# Fitting a nanobody to a PqqD family protein, one change at a time

The surface this nanobody covers is part helix and part strand: a helical face dotted with charged side chains, an exposed strand edge, and a hydrophobic patch between them. It belongs to the target, a PqqD family protein from Mesorhizobium.

Target sequence: MYYKIREPVLYTGLEKQSVLLNLDSGGYFSANSVGDSILSILMKRPSTVEELTHEITLEYAISREIAERDIQGFVKDLVEQGLLETVDGRDGS

Starting binder: QVQLVESGGGLVQAGGSLRLSCAASGSSYTFYLMGWYRQAPGKQRELVAAIYLNRPPNYADSVKGRFTLSRDNAKNTVYLQMNSLKPEDTAVYYCNVESFLIYWGQGTQVTVSS

In silico complex, binder last:
Amino acid sequence: MYYKIREPVLYTGLEKQSVLLNLDSGGYFSANSVGDSILSILMKRPSTVEELTHEITLEYAISREIAERDIQGFVKDLVEQGLLETVDGRDGS
Amino acid sequence: QVQLVESGGGLVQAGGSLRLSCAASGSSYTFYLMGWYRQAPGKQRELVAAIYLNRPPNYADSVKGRFTLSRDNAKNTVYLQMNSLKPEDTAVYYCNVESFLIYWGQGTQVTVSS
Repeated sequence: MYYKIREPVLYTGLEKQSVLLNLDSGGYFSANSVGDSILSILMKRPSTVEELTHEITLEYAISREIAERDIQGFVKDLVEQGLLETVDGRDGS
Repeated sequence: QVQLVESGGGLVQAGGSLRLSCAASGSSYTFYLMGWYRQAPGKQRELVAAIYLNRPPNYADSVKGRFTLSRDNAKNTVYLQMNSLKPEDTAVYYCNVESFLIYWGQGTQVTVSS
């Protein structure tokens, strides 16, 4: 399962956090540095939970088991909020 | 969506005590950070106390020894026990919790009269 940031979502990074604005709903969300690391990867390419988990465990001292569970919950919540969508594959090249 | 419910604020005389609570609901994933900030009129919001998962609480110097922060992970609730309150503690107190997103409560007023 690949996840990507939906086109009508504005993303801007700050020094220690980032902001997402859903232009369809007007919803506003702040992410901390770990959340921003996940979102910046998704800005570059559609990614799976496994790929996000791998990248996060390279940068942060967090167990893989905890990171994977929480990233799975995070991306599901963001899909429900209209910030992410699922896609069949990585194609976007 | 995460919802934060703050309670326990109010008016108290100097030397008194209050207990703030903040319950987080609407998410099944881990809250890595829970804590409290405060903002007095005309001042910037400042950290009061914060607790990371599986770590001892961290306190602002101005409240050490008087305030005690604790969390109940089963209830996703953070508590601030405020003892020996001073007029300088008068502020709006905001609950703050984080997973990958940052959540703020609406604030609860604490007023300490001399």

Residues are numbered sequentially along each chain, not by an antibody scheme. At the start, the binder's CDR1 loop lies along the helix carrying target D70 and D77, while its CDR3 loop meets the hydrophobic patch and the stretch from target S30 to N32.

Every structure and binding outcome here is computed, and none is measured. Each step makes one change to the running best and is judged against it.

## Step 1: Y to R at position 32

Q: What's the predicted binding verdict on Y to R at position 32, in CDR1?

A: Unfavorable: weaker binding. Binder Y32 rests against target I62 and hydrogen-bonds to target D70. Arginine might seem a natural partner for that aspartate, but the variant cannot be placed reliably on the target. The starting design remains the running best.

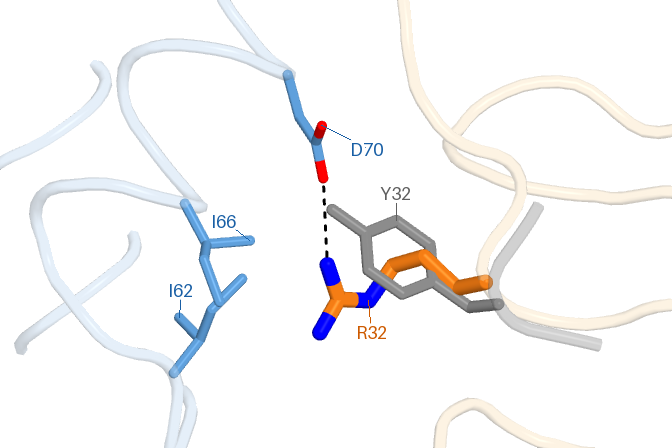
Y to R at position 32 near target I62, I66 and D70, with the old side chain gray, the new one orange and target residues blue. These views use one predicted model apiece and draw its polar contacts as dashes; a bond that most other predictions lack is treated as absent in the text.

## Step 2: E to R at position 98

Q: In the model, does E to R at position 98, in CDR3, tighten or loosen the complex?

A: It loosens it greatly. Binder E98 hydrogen-bonds to target N32, and with arginine no dependable arrangement emerges. Reversing the charge also swaps a hydrogen-bond acceptor for a longer donor, which may not suit that amide. The change is dropped.

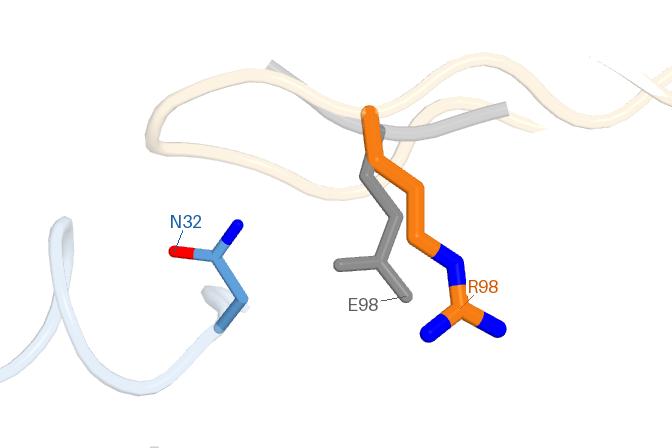
E to R at position 98, beside target N32.

## Step 3: F to T at position 100

Q: Gain, loss or no change from F to T at position 100, in CDR3?

A: A large predicted loss. Binder F100 nestles among target V34, G35, I38, D70, I71 and F74, while its backbone bonds to that of target N32. Threonine is probably too small for this mostly hydrophobic pocket, and the variant's placement is uncertain. F100 stays.

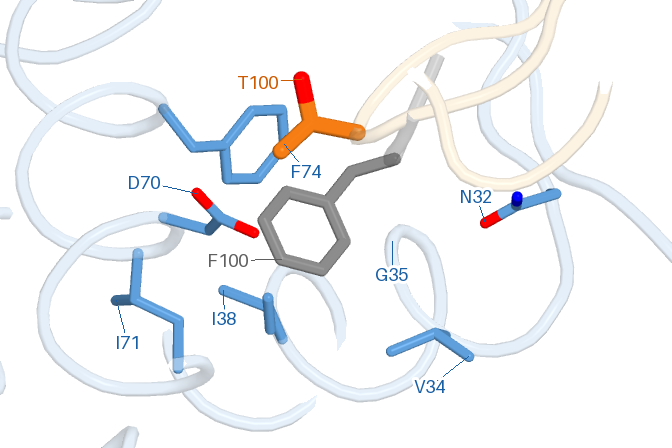
F to T at position 100, laid onto the earlier design's pose among target V34, I38, I71 and F74.

## Step 4: F to N at position 100

Q: What's the binding verdict on F to N at position 100?

A: Unfavorable: much weaker predicted binding. Again no trustworthy complex forms in the model. A small polar amide is likely a poor substitute for a ring beside target I38, I71 and F74. The running best is unchanged.

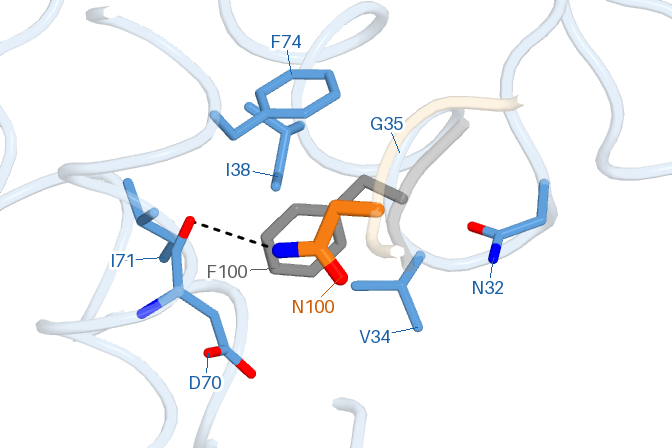
F to N at position 100, among target V34, I38, I71 and F74.

## Step 5: Y to H at position 29

Q: Does Y to H at position 29, in CDR1, tighten or loosen the modelled complex?

A: Neither; it holds about as well. Binder Y29 lies across target D70, G73, F74 and D77, hydrogen-bonding to the last. Histidine keeps that bond and covers less of the helix, but bonds to the backbone of target G73 and F74. The trade appears even, and the change is not kept.

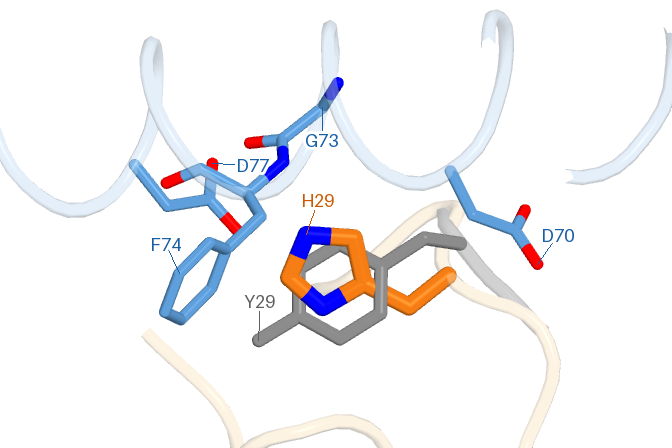
Y to H at position 29, against target D70, G73, F74 and D77.

## Step 6: Y to R at position 29

Q: Gain, loss or no change from Y to R at position 29?

A: A predicted gain. Arginine gives up much of the tyrosine's packing but still touches target G73, and it forms a salt bridge with target D77. Tyrosine and histidine both hydrogen-bond to that aspartate, so the full positive charge is the likely advantage. This becomes the running best.

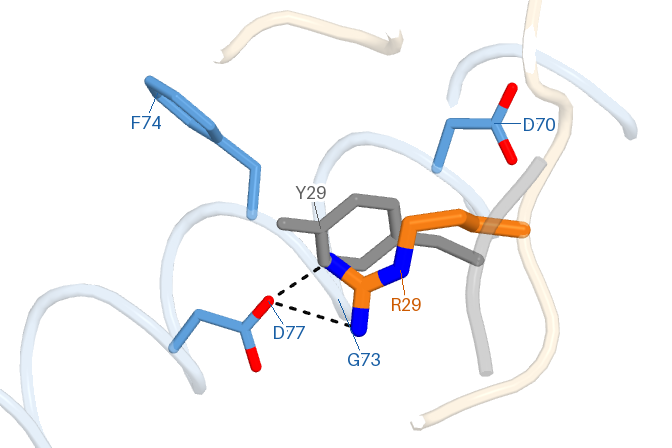
Y to R at position 29, against target D70, G73, F74 and D77.

## Step 7: T to G at position 30

Q: What's the predicted verdict on T to G at position 30, in CDR1?

A: Unfavorable: much weaker binding. Binder T30 hydrogen-bonds to target R69 and D70, and its backbone also bonds to that aspartate. Glycine removes the hydroxyl and makes the loop more flexible, and either could explain why the variant finds no convincing position. T30 stays.

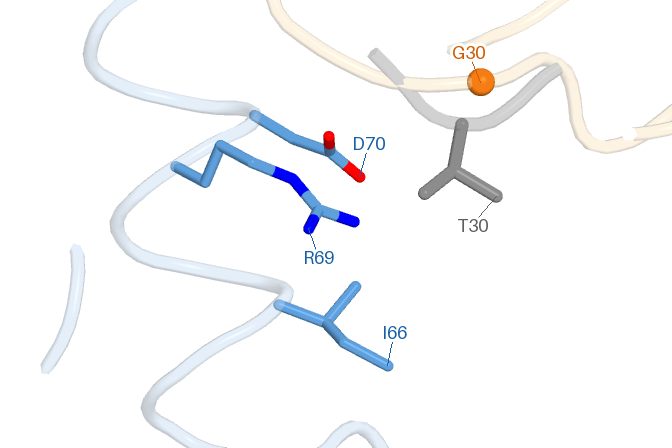
T to G at position 30, laid onto the earlier design's pose near target I66, R69 and D70.

## Step 8: S to H at position 27

Q: In the model, does S to H at position 27, in CDR1, tighten or loosen the complex?

A: It tightens it. Serine only grazes target G73 and D77. Histidine settles against target G73, K76 and D77, hydrogen-bonds to target E80, and bonds through its backbone to D77. Elsewhere, the backbone of binder Q1 gains bonds to target D77 and E80, while binder Y32 leaves target I62. Fuller coverage of the helix plausibly outweighs that loss, and H27 is carried forward.

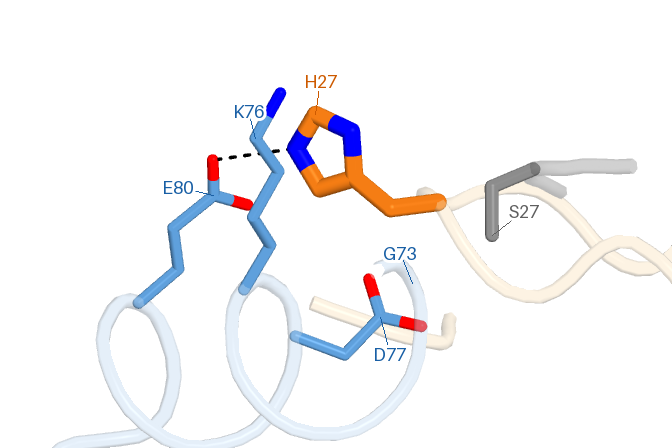
S to H at position 27, beside target G73, K76, D77 and E80.

## Step 9: F to I at position 100

Q: Gain, loss or no change from F to I at position 100?

A: A predicted loss. Isoleucine keeps the backbone bond to target N32 and most pocket contacts, missing target G35, while binder S28 newly touches target R69. Being hydrophobic seems to go only partway, perhaps because a branched chain fills the pocket less well than a ring. F100 stays.

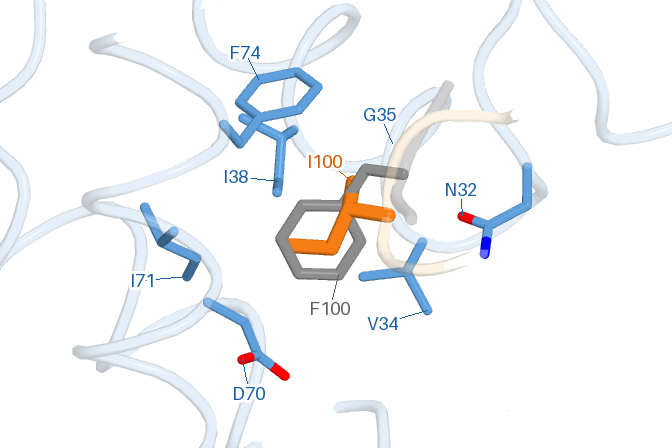
F to I at position 100, among target V34, G35, I38, I71 and F74.

## Step 10: Y to K at position 32

Q: What's the binding verdict on Y to K at position 32?

A: Unfavorable: binding is expected to be far weaker. Binder Y32 still hydrogen-bonds to target D70 in the running best, whereas the lysine variant has no reliable placement. Together with step 1, this suggests that a flexible positive side chain cannot stand in for this tyrosine. The change is dropped.

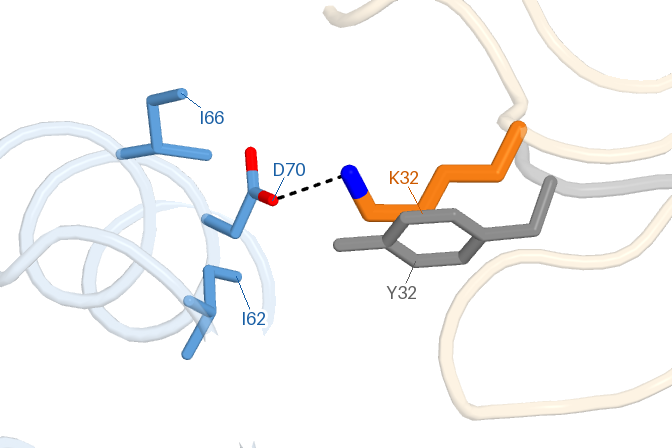
Y to K at position 32, near target I62, I66 and D70.

## Step 11: S to K at position 99

Q: Does S to K at position 99, in CDR3, tighten or loosen the modelled complex?

A: It loosens it. Lysine keeps the serine's backbone bond to target N32 and reaches target D70 to form a salt bridge. However, binder Q1 loses its contacts with target D77, E80 and Q81, so the new pairing may cost some fit elsewhere. S99 stays.

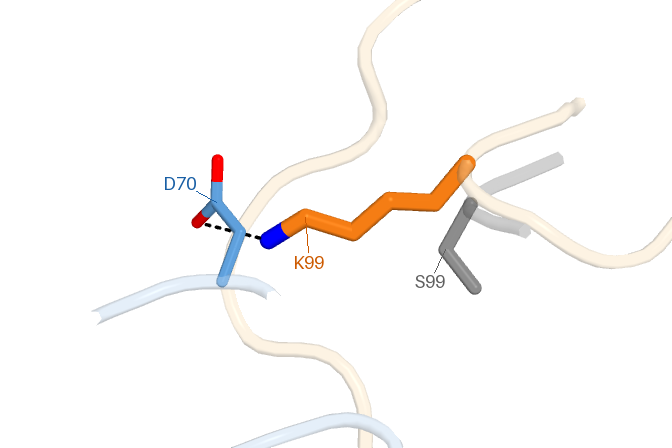
S to K at position 99, beside target D70.

## Step 12: S to D at position 28

Q: Gain, loss or no change from S to D at position 28, in CDR1?

A: A large predicted gain. The serine's hydrogen bonds to target D77 give way to a salt bridge with target K76. Binder R29 now also leans on target D70 and bonds to the backbone of target G73, though it sits near the like charge of K76.

Binder H27 loses its packing with target K76, as does binder Q1 with target Q81. The aspartate probably more than compensates by pairing with the lysine and helping to seat its arginine neighbor. D28 joins the running best.

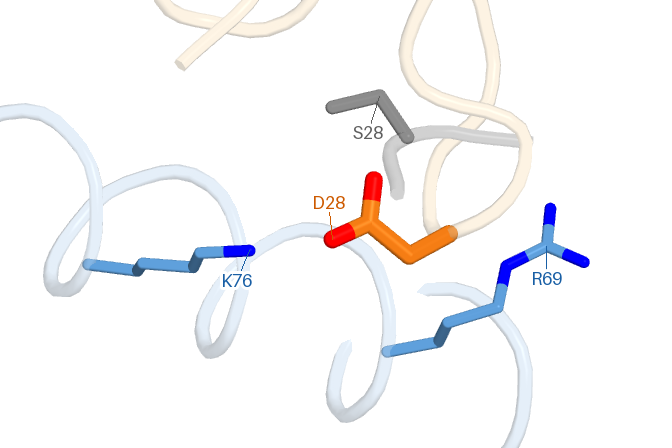
S to D at position 28 near target R69 and K76, with the old binder laid onto the new pose.

## Step 13: L to G at position 101

Q: What's the predicted verdict on L to G at position 101, in CDR3?

A: Indifferent: no real change. Leucine contacts target F29, A31, F74 and L78, while glycine hardly reaches the surface. Binder Q1 regains its packing with target Q81, and binder R29 no longer crowds target K76. Those shifts may compensate, or the leucine may contribute less than it appears to. The running best keeps L101.

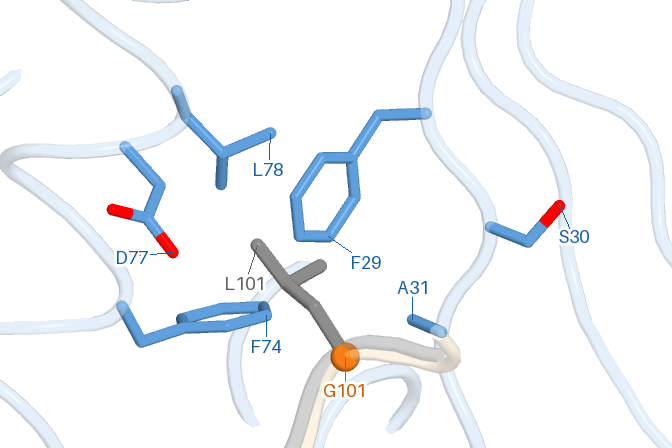
L to G at position 101, near target F29, A31, F74 and L78.

## Step 14: S to K at position 99

Q: With binder D28 in place, does S to K at position 99 tighten or loosen the modelled complex?

A: It loosens it greatly. Lysine again keeps the backbone bond to target N32 and pairs with target D70. Binder F100 gains contact with target G35, but binder R29 loses its contact with D70 and its bond to target G73. In both settings, the added salt bridge seems to unsettle other contacts. S99 stays.

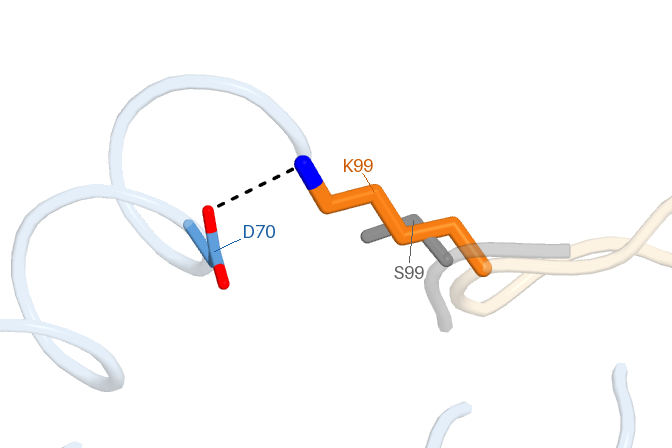
S to K at position 99, shown with target D70.

## Step 15: F to S at position 100

Q: Gain, loss or no change from F to S at position 100?

A: A large predicted loss. Serine keeps the backbone bond to target N32 and hydrogen-bonds to target D70, but lacks the ring's contacts with target I38, I62 and I71. Binder Y32 and S99 gain contacts while binder R29 and T30 lose hydrogen bonds. New polar bonds apparently cannot repay an underfilled pocket, and F100 stays.

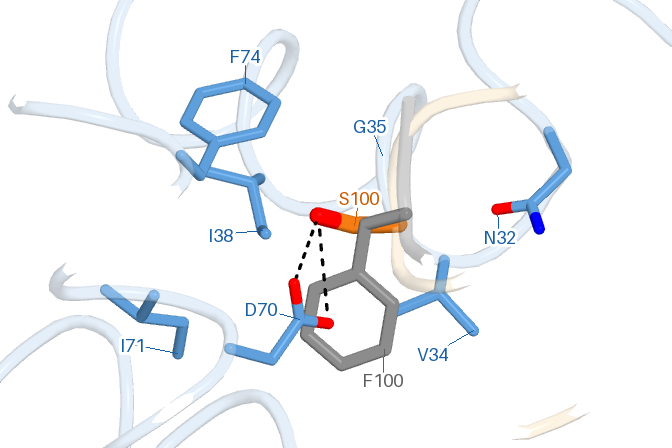
F to S at position 100, among target V34, I38, D70, I71 and F74.

## Step 16: Y to A at position 103

Q: What's the binding verdict on Y to A at position 103, in CDR3?

A: Unfavorable: much weaker predicted binding. Binder Y103 spans strand and helix, touching target F29 and hydrogen-bonding to target D77. Alanine makes no lasting contact, and binder R29 also loses hold of target D70 and G73. The tyrosine may help brace both loops, and it stays.

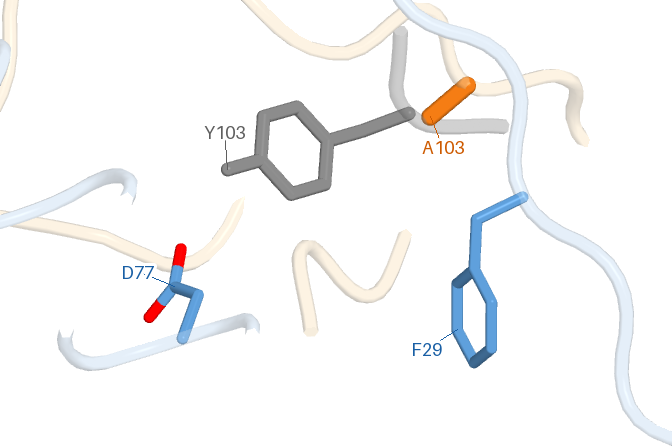
Y to A at position 103, near target F29 and D77.

## Step 17: E to T at position 98

Q: In the model, does E to T at position 98 tighten or loosen the complex?

A: It loosens it greatly. Threonine touches target N32 but loses the glutamate's hydrogen bond to it. Since arginine also fares badly, the position likely needs the glutamate's combination of reach and acceptor chemistry. E98 stays.

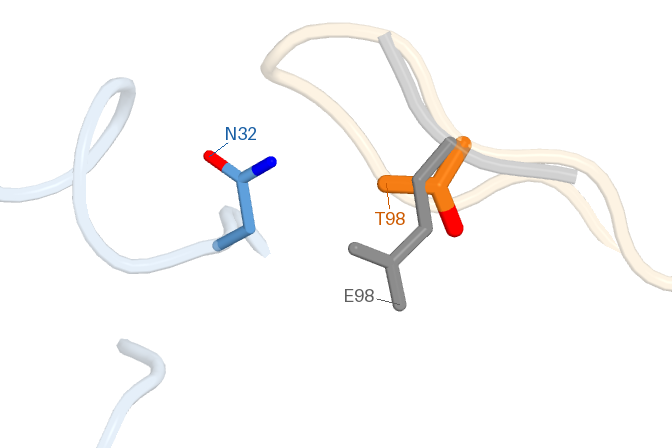
E to T at position 98, beside target N32.

## Step 18: T to S at position 30

Q: Gain, loss or no change from T to S at position 30?

A: A predicted loss. Serine makes the same hydrogen bonds to target R69 and D70, so the contacts do not explain the result. Threonine's branching may steady the loop, which would also fit the glycine outcome. T30 stays.

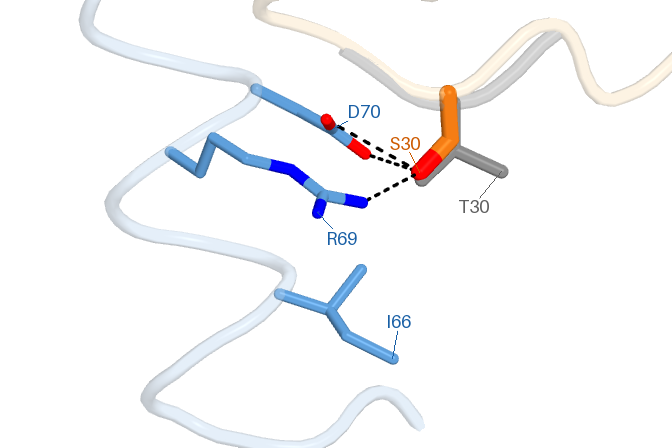
T to S at position 30, near target I66, R69 and D70.

## The overall best

The best design carries Y to R at position 29, S to H at position 27 and S to D at position 28, all in CDR1. It is predicted to bind far better than the start, and its interface is modelled with confidence.

Final binder: QVQLVESGGGLVQAGGSLRLSCAASGHDRTFYLMGWYRQAPGKQRELVAAIYLNRPPNYADSVKGRFTLSRDNAKNTVYLQMNSLKPEDTAVYYCNVESFLIYWGQGTQVTVSS

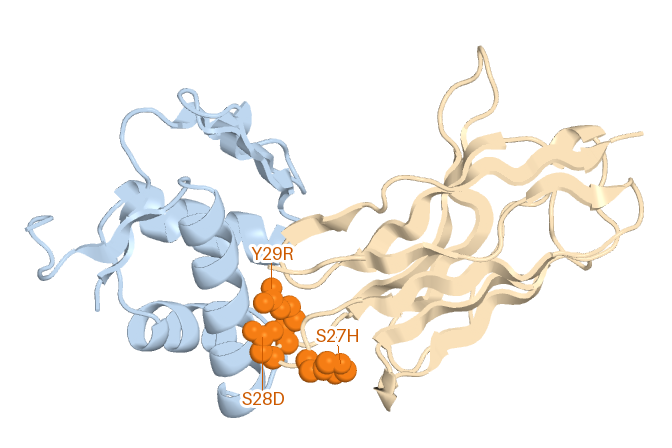
The whole final complex, with the target pale blue, the binder pale orange and side chains that differ from the start as orange spheres.

## What this target wants from a binder

Along the target's charged helix, the predictions favor closely matched polar partners: binder H27 to cover more surface than serine, D28 to pair with target K76, and R29 to pair with target D77. They also favor the branched hydroxyl side chain of binder T30 at target R69 and D70, with binder Y32 bonding to the same aspartate.

In CDR3, they favor an aromatic F100 in the hydrophobic pocket, an acidic E98 reaching target N32, and Y103 linking target F29 and D77. Binder I102 pairs its backbone with target S30, though no step tests that position. Binder L101 can lose its side chain at little predicted cost.

The predictions argue against small or polar residues at binder position 100, against trimming positions 30, 98 or 103, and against positive side chains at positions 32, 98 and 99. A new salt bridge appears to help on this surface only when the rest of the interface can accommodate it.